# Side-chain swaps in a nanobody against a GreA-like transcription elongation factor

The helical site on this GreA-like transcription elongation factor from Bacteroidota posed a problem of mixed chemistry. Leucines lay beside lysines and a glutamate, so a binder faced both nonpolar surface and charges that are costly to remove from water.

Target sequence: MSRGFVKEEDQEEPVLVPPRAAIPEGVTNYVTPNGLAELKQELKDLEYERAHVEAENDTEKRRAQSLIDGKINLLSERLQTARLLDSKDQPKDEIRFGARVKLTNETSGQLQEFQIVGVDEADIKKKKIAFVAPIAKAVTGRKVGEEIDFKLGNEIRKLKVLGITY

Starting nanobody: EVQLLESGGGLVQPGGSLRLSCAASGFYFFVYDMSWVRQAPGKGPEWVSGIDDEGDSTYYADSVKGRFTISRDNSKNTLYLQMNSLRAEDTAVYYCARVLNPKGLDGIDYRGQGTLVTVSS

Predicted complex (target, then binder):
């Protein structure tokens, strides 16, 4: 094995880059307008970070740069496959990508609300659910007033669509 | 390394036209807003035109509206400035700039070496 740019006694270990949120095989990488903007901003932030790496020695600097480069490569691939779906092009009377959905659990009476978004924009704290998630799949295509039997483990929850906004 | 290489400058008569190009490399061009800035001899820089990352919004200084057209081709990593109806006061070195804000001089991140445009009889 050859690592021609480092001291001959040592080999630099490959930098392990954390993977991005998975997209199932054969699934189009849909993004909302906000999701696309966030991906572009993330790339700008990584390029800034890359250009401003501070480290105590050349080895540490190269490792930091390699990690950032790996993140940029994964993000660039995600951006290259991104397909924008703007809410302006969606039917307003049914649940599609980008919809904000309000549901009631008919058993418990509890309400829940979330927006259906791309895999990179998903964030439970912001009530954003990936379109590939089971609940998003279960409600896609439904209209206000429709009921869904949603299986969660051994439970079946009866959900009713209360509202759809774009 | 970020590089911005301007070309297309030269000597032209009043009323003439030139097309400037800026080749970008070393960064992901398609996510950045871009501007053209010019500097006449002995004067400070002047913002000329700006364009957003997708090319959907364009902006122009009052002094060039209707005469200049900014455009970009993200597949070729190239920014353009079509300059028509040129006047002596358009004489300047023209710089391609990567910017945080496509309007005005604030937020210039990187700037090229420039290309000279001389409008003279």
């Amino acid at each position: 094995m050859s690592r021609g740019f480092v001291k001959e006694e040592d080999q630099e270990e490959p930098v392990l880059v954390p993977p991005r949120a998975a997209i199932p095989e054969g699934v189009t990488n849909y993004v909302t307008p906000n999701g696309l903007a966030e991906l572009k901003q993330e790339l700008k932030d990584l390029e800034y970070e890359r250009a401003h790496v501070e480290a105590e020695n050349d080895t540490e600097k190269r490792r930091a740069q390699s990690l950032i480069d790996g993140k940029i490569n994964l993000l660039s691939e995600r951006l290259q496959t991104a397909r924008l779906l703007d809410s302006k092009d969606q039917p307003k009377d049914e649940i599609r990508f980008g919809a904000r959905v309000k549901l009631t659990n008919e058993t418990s009476g509890q309400l829940q609300e979330f927006q259906i978004v791309g895999v990179d924009e998903a964030d439970i704290k912001k009530k954003k659910i990936a379109f590939v998630a089971p609940i998003a799949k279960a409600v896609t295509g439904r209209k206000v007033g429709e009921e869904i039997d949603f299986k969660l483990g051994n439970e079946i929850r009866k959900l009713k669509v209360l509202g759809i906004t774009y | 390394e970020v590089q911005l290489l301007e070309s297309g400058g030269g000597l032209v008569q009043p009323g003439g036209s030139l097309r400037l190009s800026c080749a970008a490399s070393g960064f992901y061009f398609f996510v950045y807003d871009m501007s053209w800035v010019r500097q006449a001899p002995g004067k400070g820089p002047e913002w000329v035109s700006g364009i957003d990352d997708e090319g959907d919004s364009t902006y122009y200084a009052d002094s060039v509206k209707g005469r200049f057209t900014i455009s970009r081709d993200n597949s070729k990593n190239t920014l353009y400035l079509q300059m028509n109806s040129l006047r002596a006061e358009d004489t300047a070195v023209y710089y391609c700039a990567r910017v945080l804000n496509p309007k005005g001089l604030d937020g210039i991140d990187y700037r090229g070496q420039g290309t000279l445009v001389t409008v003279s009889s």

All structures and binding effects described here were computed, not measured. Numbering is sequential along each chain and follows no antibody scheme.

Initially, the nanobody met the site with Y28, F30, V31 and Y32 in its CDR1 loop and D53 and E54 in CDR2. Each round was compared with the parent sequence, the best design up to that point.

## Round 1: V31D

The CDR1 swap V31D was predicted to diminish binding sharply. Valine had rested against target K40, L43 and K44, with a backbone hydrogen bond to K44, whereas the variant could not be placed reliably. Burying a carboxylate beside leucine probably cost more than the nearby lysines could repay.

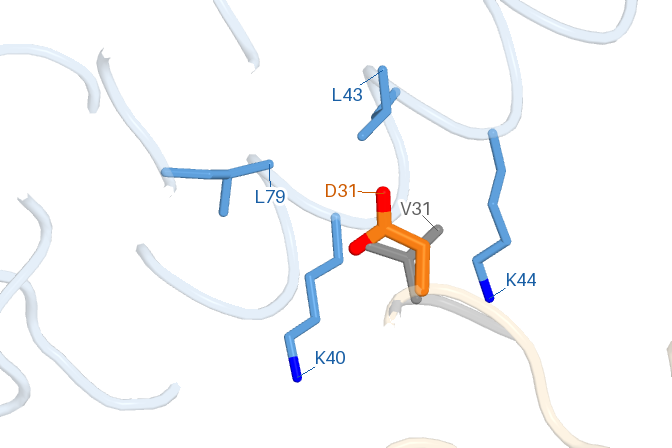
V31D laid onto the earlier pose, with the old side chain gray, the new one orange and target K40, L43, K44 and L79 blue. Throughout, dashed lines are the polar contacts of just the one model drawn; a bond that most other predictions lack is treated as absent in the text.

## Round 2: Y28L

The CDR1 swap Y28L was predicted to boost binding and entered the parent sequence. Tyrosine had contacted target L43, E47, I72 and S76, with a backbone hydrogen bond to E47; leucine lay against L43, S76, L79 and Q80. Binder F30 also gained contact with target K40, and binder R98 formed a salt bridge with target E47, suggesting that the smaller side chain let the loops settle differently.

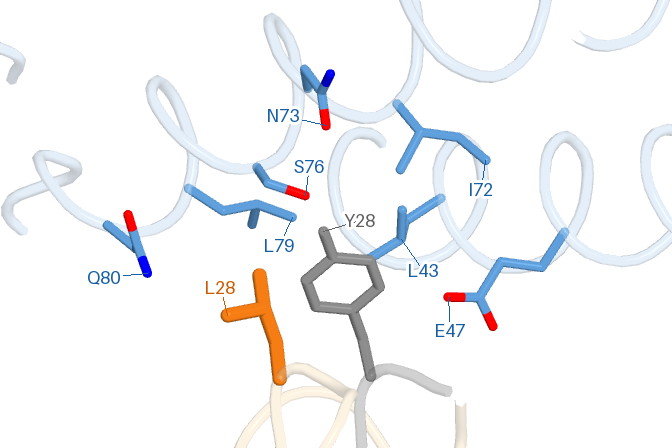
Y28L with target L43, E47, I72, N73, S76, L79 and Q80.

## Round 3: V31L

V31L was predicted to destabilize the complex severely. Valine had fitted against target K40 and L43, but leucine yielded no dependable binding arrangement. Because both are nonpolar, the likely problem was size or shape.

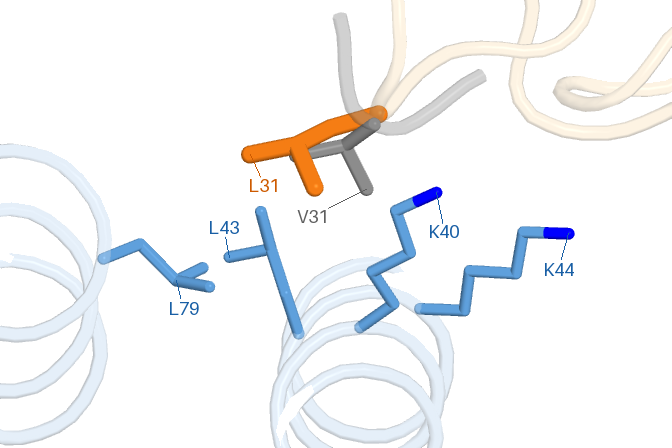
V31L with target K40, L43, K44 and L79.

## Round 4: L28N/Y32F

Predicted binding was greatly diminished by L28N/Y32F, and the nanobody's placement became uncertain. Asparagine put an amide where leucine had met target L43 and L79. Phenylalanine removed the hydroxyl of binder Y32, which had lain along target K44 and hydrogen-bonded to E47. The effects could not be separated.

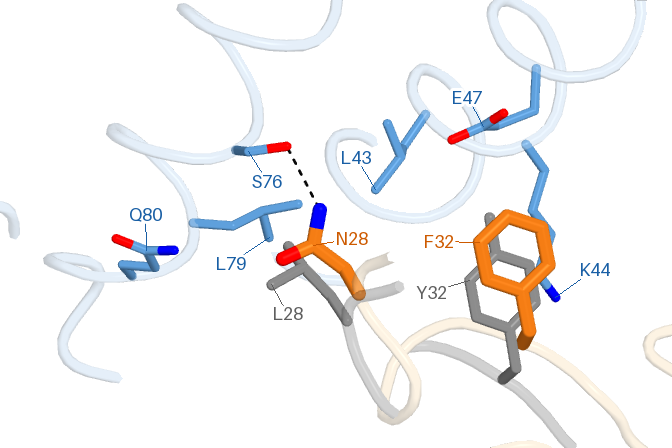
L28N/Y32F with target L43, K44, E47, S76, L79 and Q80.

## Round 5: L28F/F30N/Y32A

Together, L28F/F30N/Y32A strongly destabilized the modelled complex, leaving no credible pose. The swaps enlarged binder position 28 and removed the rings that had covered target K40, L79 and K44. Crowding and lost nonpolar contact were both plausible causes.

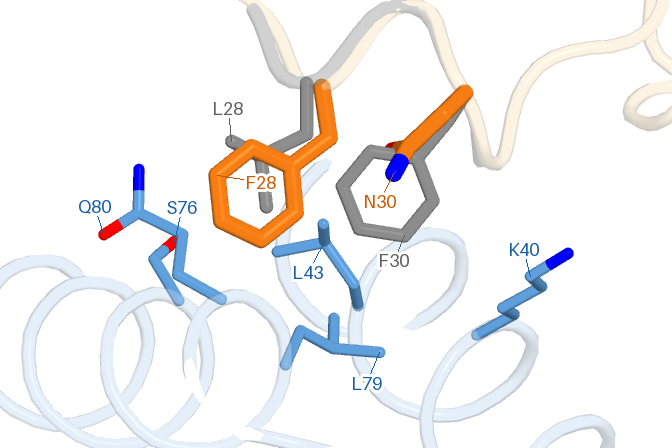
L28F/F30N laid onto the earlier pose, with target K40, L43, S76, L79 and Q80.

## Round 6: F30W/Y32H/D53W

F30W/Y32H/D53W was expected to diminish binding markedly. It altered the binder rings facing target L79 and K44 and removed a CDR2 carboxylate paired with target K40. With no settled bound geometry, added bulk could not be distinguished from lost polar bonding.

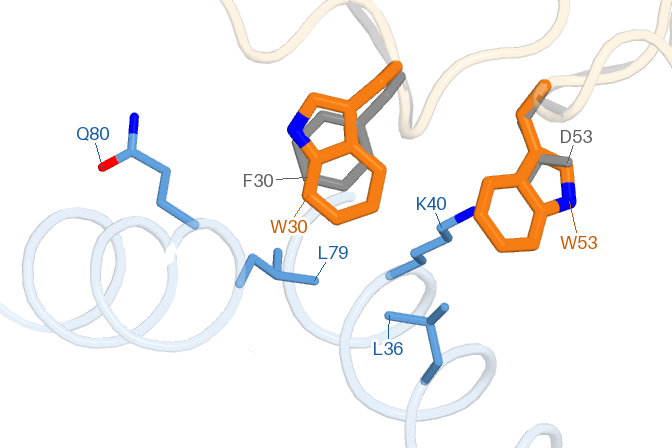
F30W/D53W laid onto the earlier pose, with target L36, K40, L79 and Q80.

## Round 7: L28V

L28V was predicted to destabilize the complex. Valine kept leucine's contacts with target S76 and Q80 but lost L43 and L79. One carbon shorter, it apparently fell short of the nonpolar part of the patch.

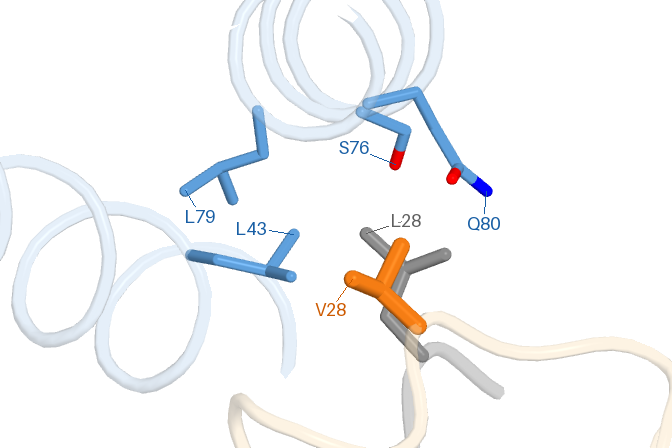
L28V with target L43, S76, L79 and Q80.

## Round 8: L28Q

With L28Q, computed binding diminished steeply. Leucine's fit among target L43, S76, L79 and Q80 gave way to an unresolved interface. Glutamine had ample length, so its polar amide was probably a poor partner for the target leucines.

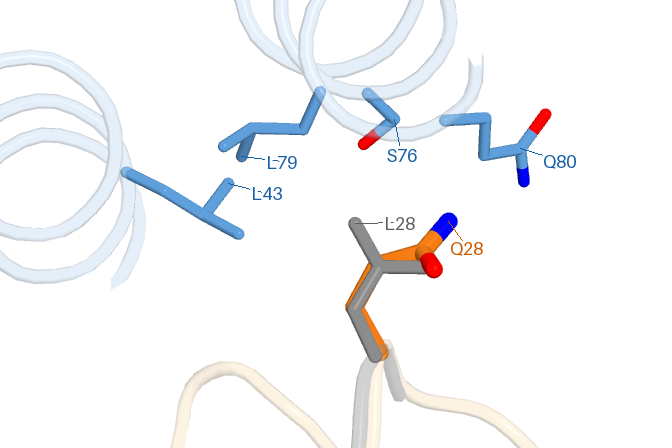
L28Q with target L43, S76, L79 and Q80.

## Round 9: F30V/Y32K

F30V/Y32K was predicted to destabilize the complex greatly, and no trustworthy pose emerged. Valine offered less surface than the ring that had spanned target K40 and L79. Lysine might have paired with target E47, but it also risked repulsion from neighboring K44.

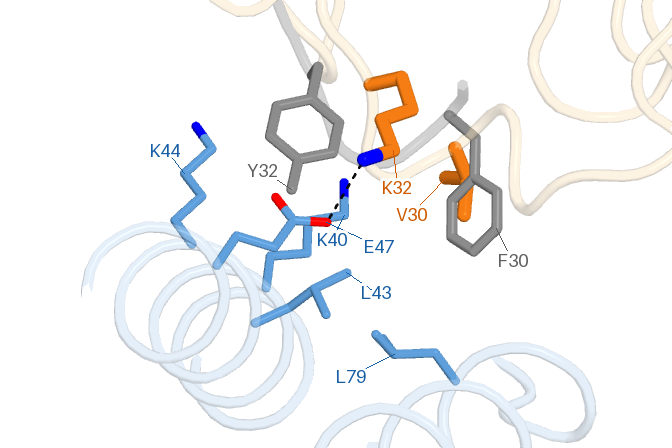
F30V/Y32K with target K40, L43, K44, E47 and L79.

## Round 10: L28I/Y32F/D53W

The combination L28I/Y32F/D53W sharply diminished predicted binding and left the orientation in doubt. It changed the branching beside target L43 and L79 and deleted groups bonded to target E47 and K40. No single swap could be blamed.

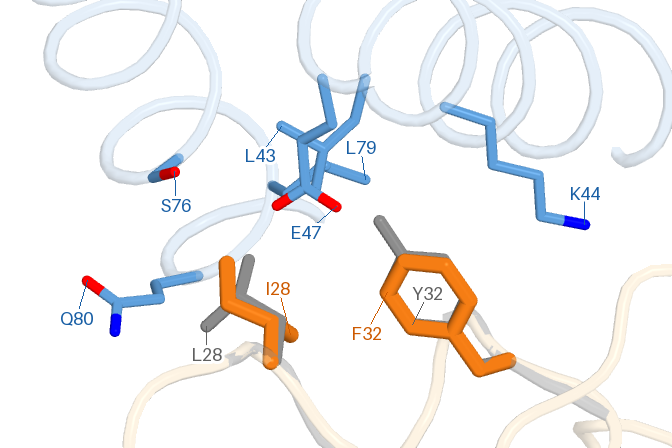
L28I/Y32F laid onto the earlier pose, with target L43, K44, E47, S76, L79 and Q80.

## Round 11: D53E

In CDR2, D53E was predicted to diminish binding. Glutamate retained the salt bridge to target K40 and added one to K44, so the contacts did not explain the result. Ordering a longer, more flexible side chain may have carried a cost.

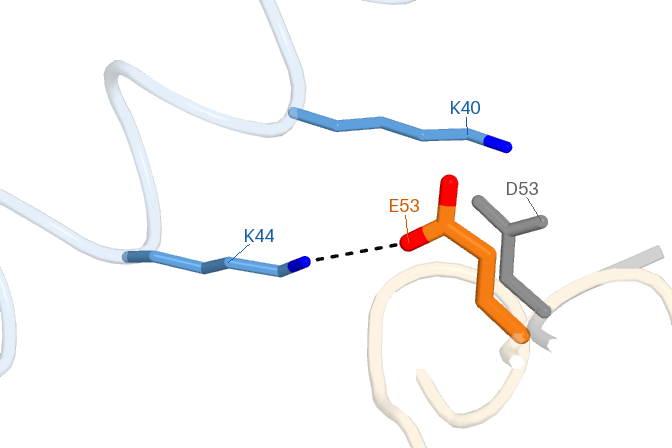
D53E with target K40 and K44.

## Round 12: Y32F/L100T

Y32F/L100T was predicted to stabilize the complex, and both swaps were carried forward. Binder F32 gave up the hydrogen bond to target E47, kept K44 and gained nonpolar contact with L43. Binder position 100, in CDR3, made no lasting target contact before or after. The gain could have come from ring packing, an indirect loop effect or both.

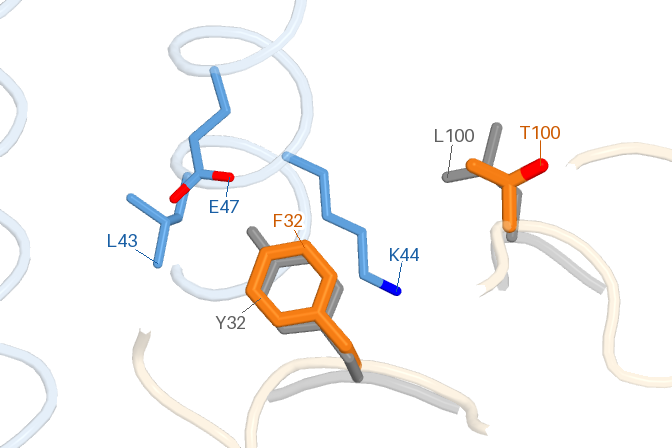
Y32F/L100T with target L43, K44 and E47.

## Round 13: F30E/D53E

The modelled complex was heavily destabilized by F30E/D53E and lacked a well-defined arrangement. Binder F30 had touched target K40 and L79, with a backbone hydrogen bond to K40. A charge beside that leucine probably compounded the penalty seen for D53E alone.

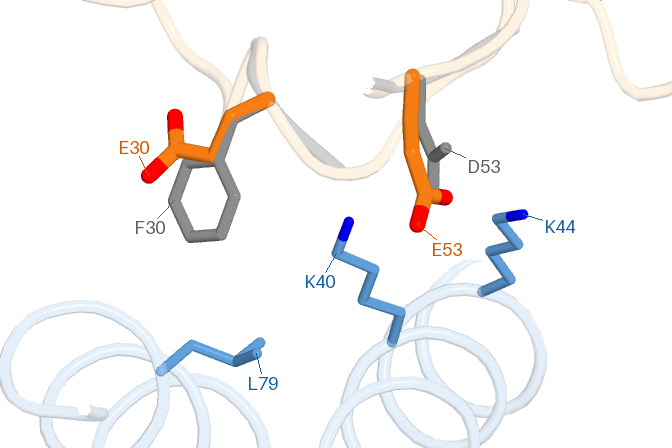
F30E/D53E laid onto the earlier pose, with target K40, K44 and L79.

## Round 14: F32I

F32I was predicted to diminish binding drastically. Phenylalanine had lain across target L43 and K44, whereas the isoleucine variant found no convincing fit. A branched aliphatic group seemed unable to replace the reach and flat face of a ring.

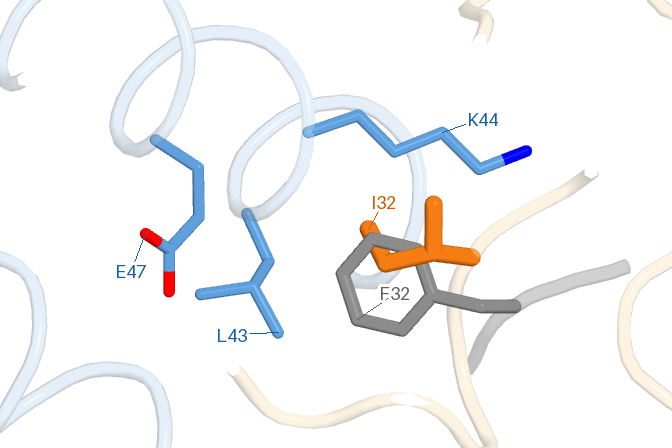
F32I with target L43, K44 and E47.

## Round 15: L28S/D53I

Strong destabilization was predicted for L28S/D53I, whose bound position was unclear. Serine removed most of the hydrocarbon facing target L43 and L79, and isoleucine could not form the salt bridge to target K40. Either loss may have mattered.

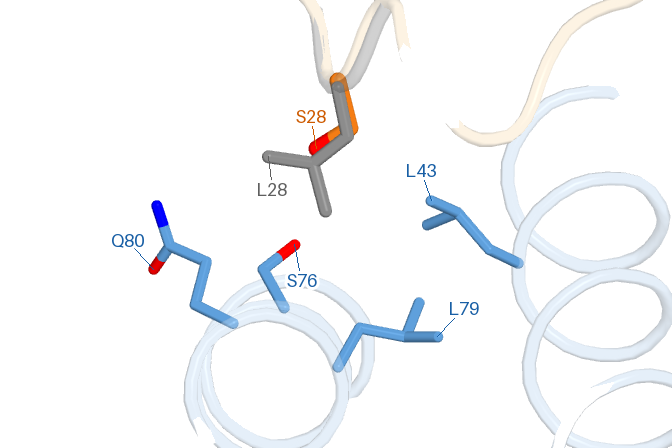
L28S laid onto the earlier pose, with target L43, S76, L79 and Q80.

## Round 16: F32Y/D106E/D109E

F32Y/D106E/D109E boosted predicted binding, and the variant became the parent sequence. The restored tyrosine lost contact with target L43, kept K44 and regained the hydrogen bond to E47. Binder positions 106 and 109, in CDR3, had no persistent target contact with either acid. The hydrogen bond may have helped, but its contribution was not isolated.

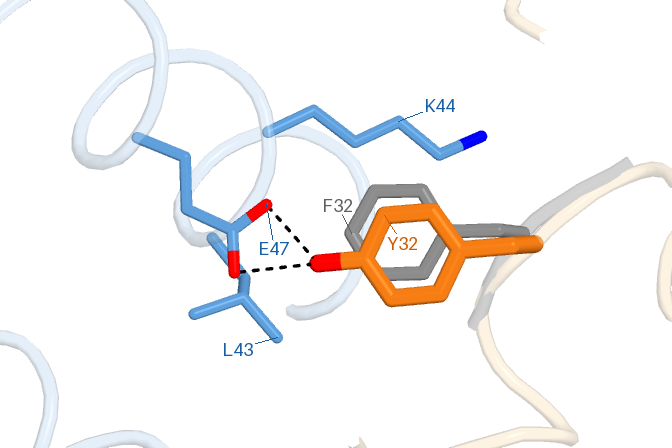
F32Y with target L43, K44 and E47.

## Round 17: L28Y/V99S/N101S

L28Y/V99S/N101S was predicted to destabilize the complex substantially. Binder position 28 left target L79 and Q80 and resumed its original contacts with L43, E47, I72 and S76. Although binder Y32 gained packing against target E47, binder F30 lost its hold on target K40, and the salt bridge from binder R98 to target E47 disappeared. This reversal of round 2 implicated the tyrosine swap, though the CDR3 serines, at positions without steady target contact, could have acted indirectly.

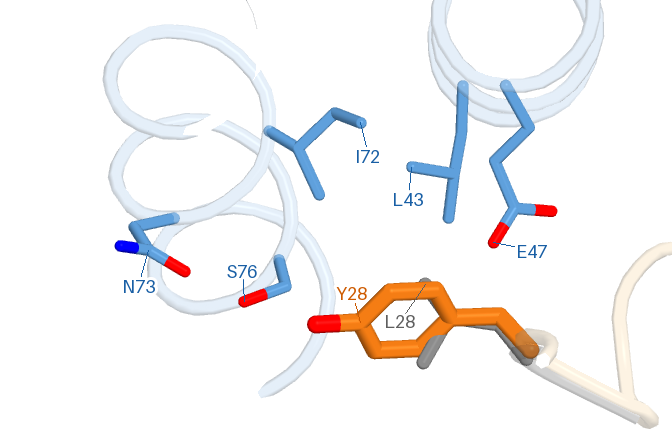
L28Y with the old binder laid onto the new pose, beside target L43, E47, I72, N73 and S76.

## Round 18: R98S

In CDR3, R98S greatly diminished computed binding. Arginine had formed a salt bridge with target E47, while short, neutral serine made no sustained contact. The charge pair therefore appeared to be an important anchor.

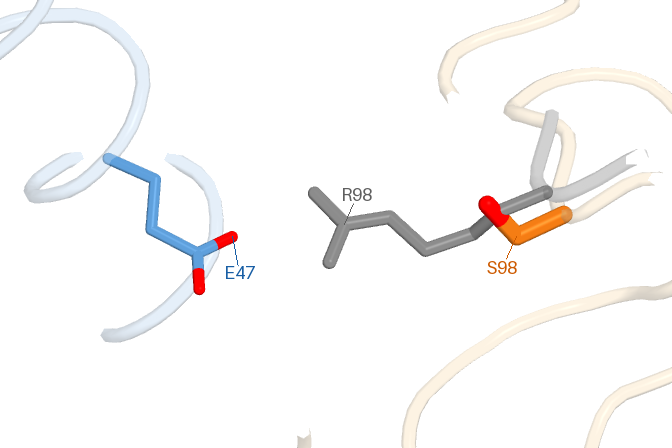
R98S with target E47.

## Y28L/L100T/D106E/D109E and the preferences of the site

The best design came from round 16. Relative to the starting nanobody, its swaps were predicted to boost binding greatly, although the modelled interface was only moderately confident.

Final nanobody: EVQLLESGGGLVQPGGSLRLSCAASGFLFFVYDMSWVRQAPGKGPEWVSGIDDEGDSTYYADSVKGRFTISRDNSKNTLYLQMNSLRAEDTAVYYCARVTNPKGLEGIEYRGQGTLVTVSS

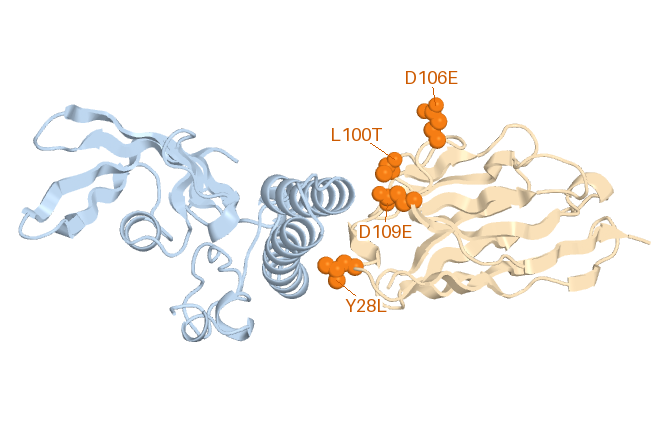
The whole final complex, with the target pale blue, the binder pale orange and side chains differing from the start as orange spheres.

The predictions favored a closely fitted, largely nonpolar CDR1: leucine at binder position 28 against target S76, L79 and Q80, phenylalanine at 30 against K40 and L79, compact valine at 31 against K40 and L43, and tyrosine or phenylalanine at 32 along K44. They also favored complementary charges, with binder R98 facing target E47 and binder D53 facing target K40. Binder E54 paired with that lysine too, but was never varied. The retained CDR3 swaps made no steady contact, and their individual value remained unresolved.

The changes to avoid, according to the models, were polar or shorter residues at binder position 28 (and probably aromatic ones), acidity or extra bulk at 31, loss of the ring at 32, a longer acid at 53 and removal of the arginine at 98. Replacing binder F30 was also disfavored, although it was tested only alongside other swaps.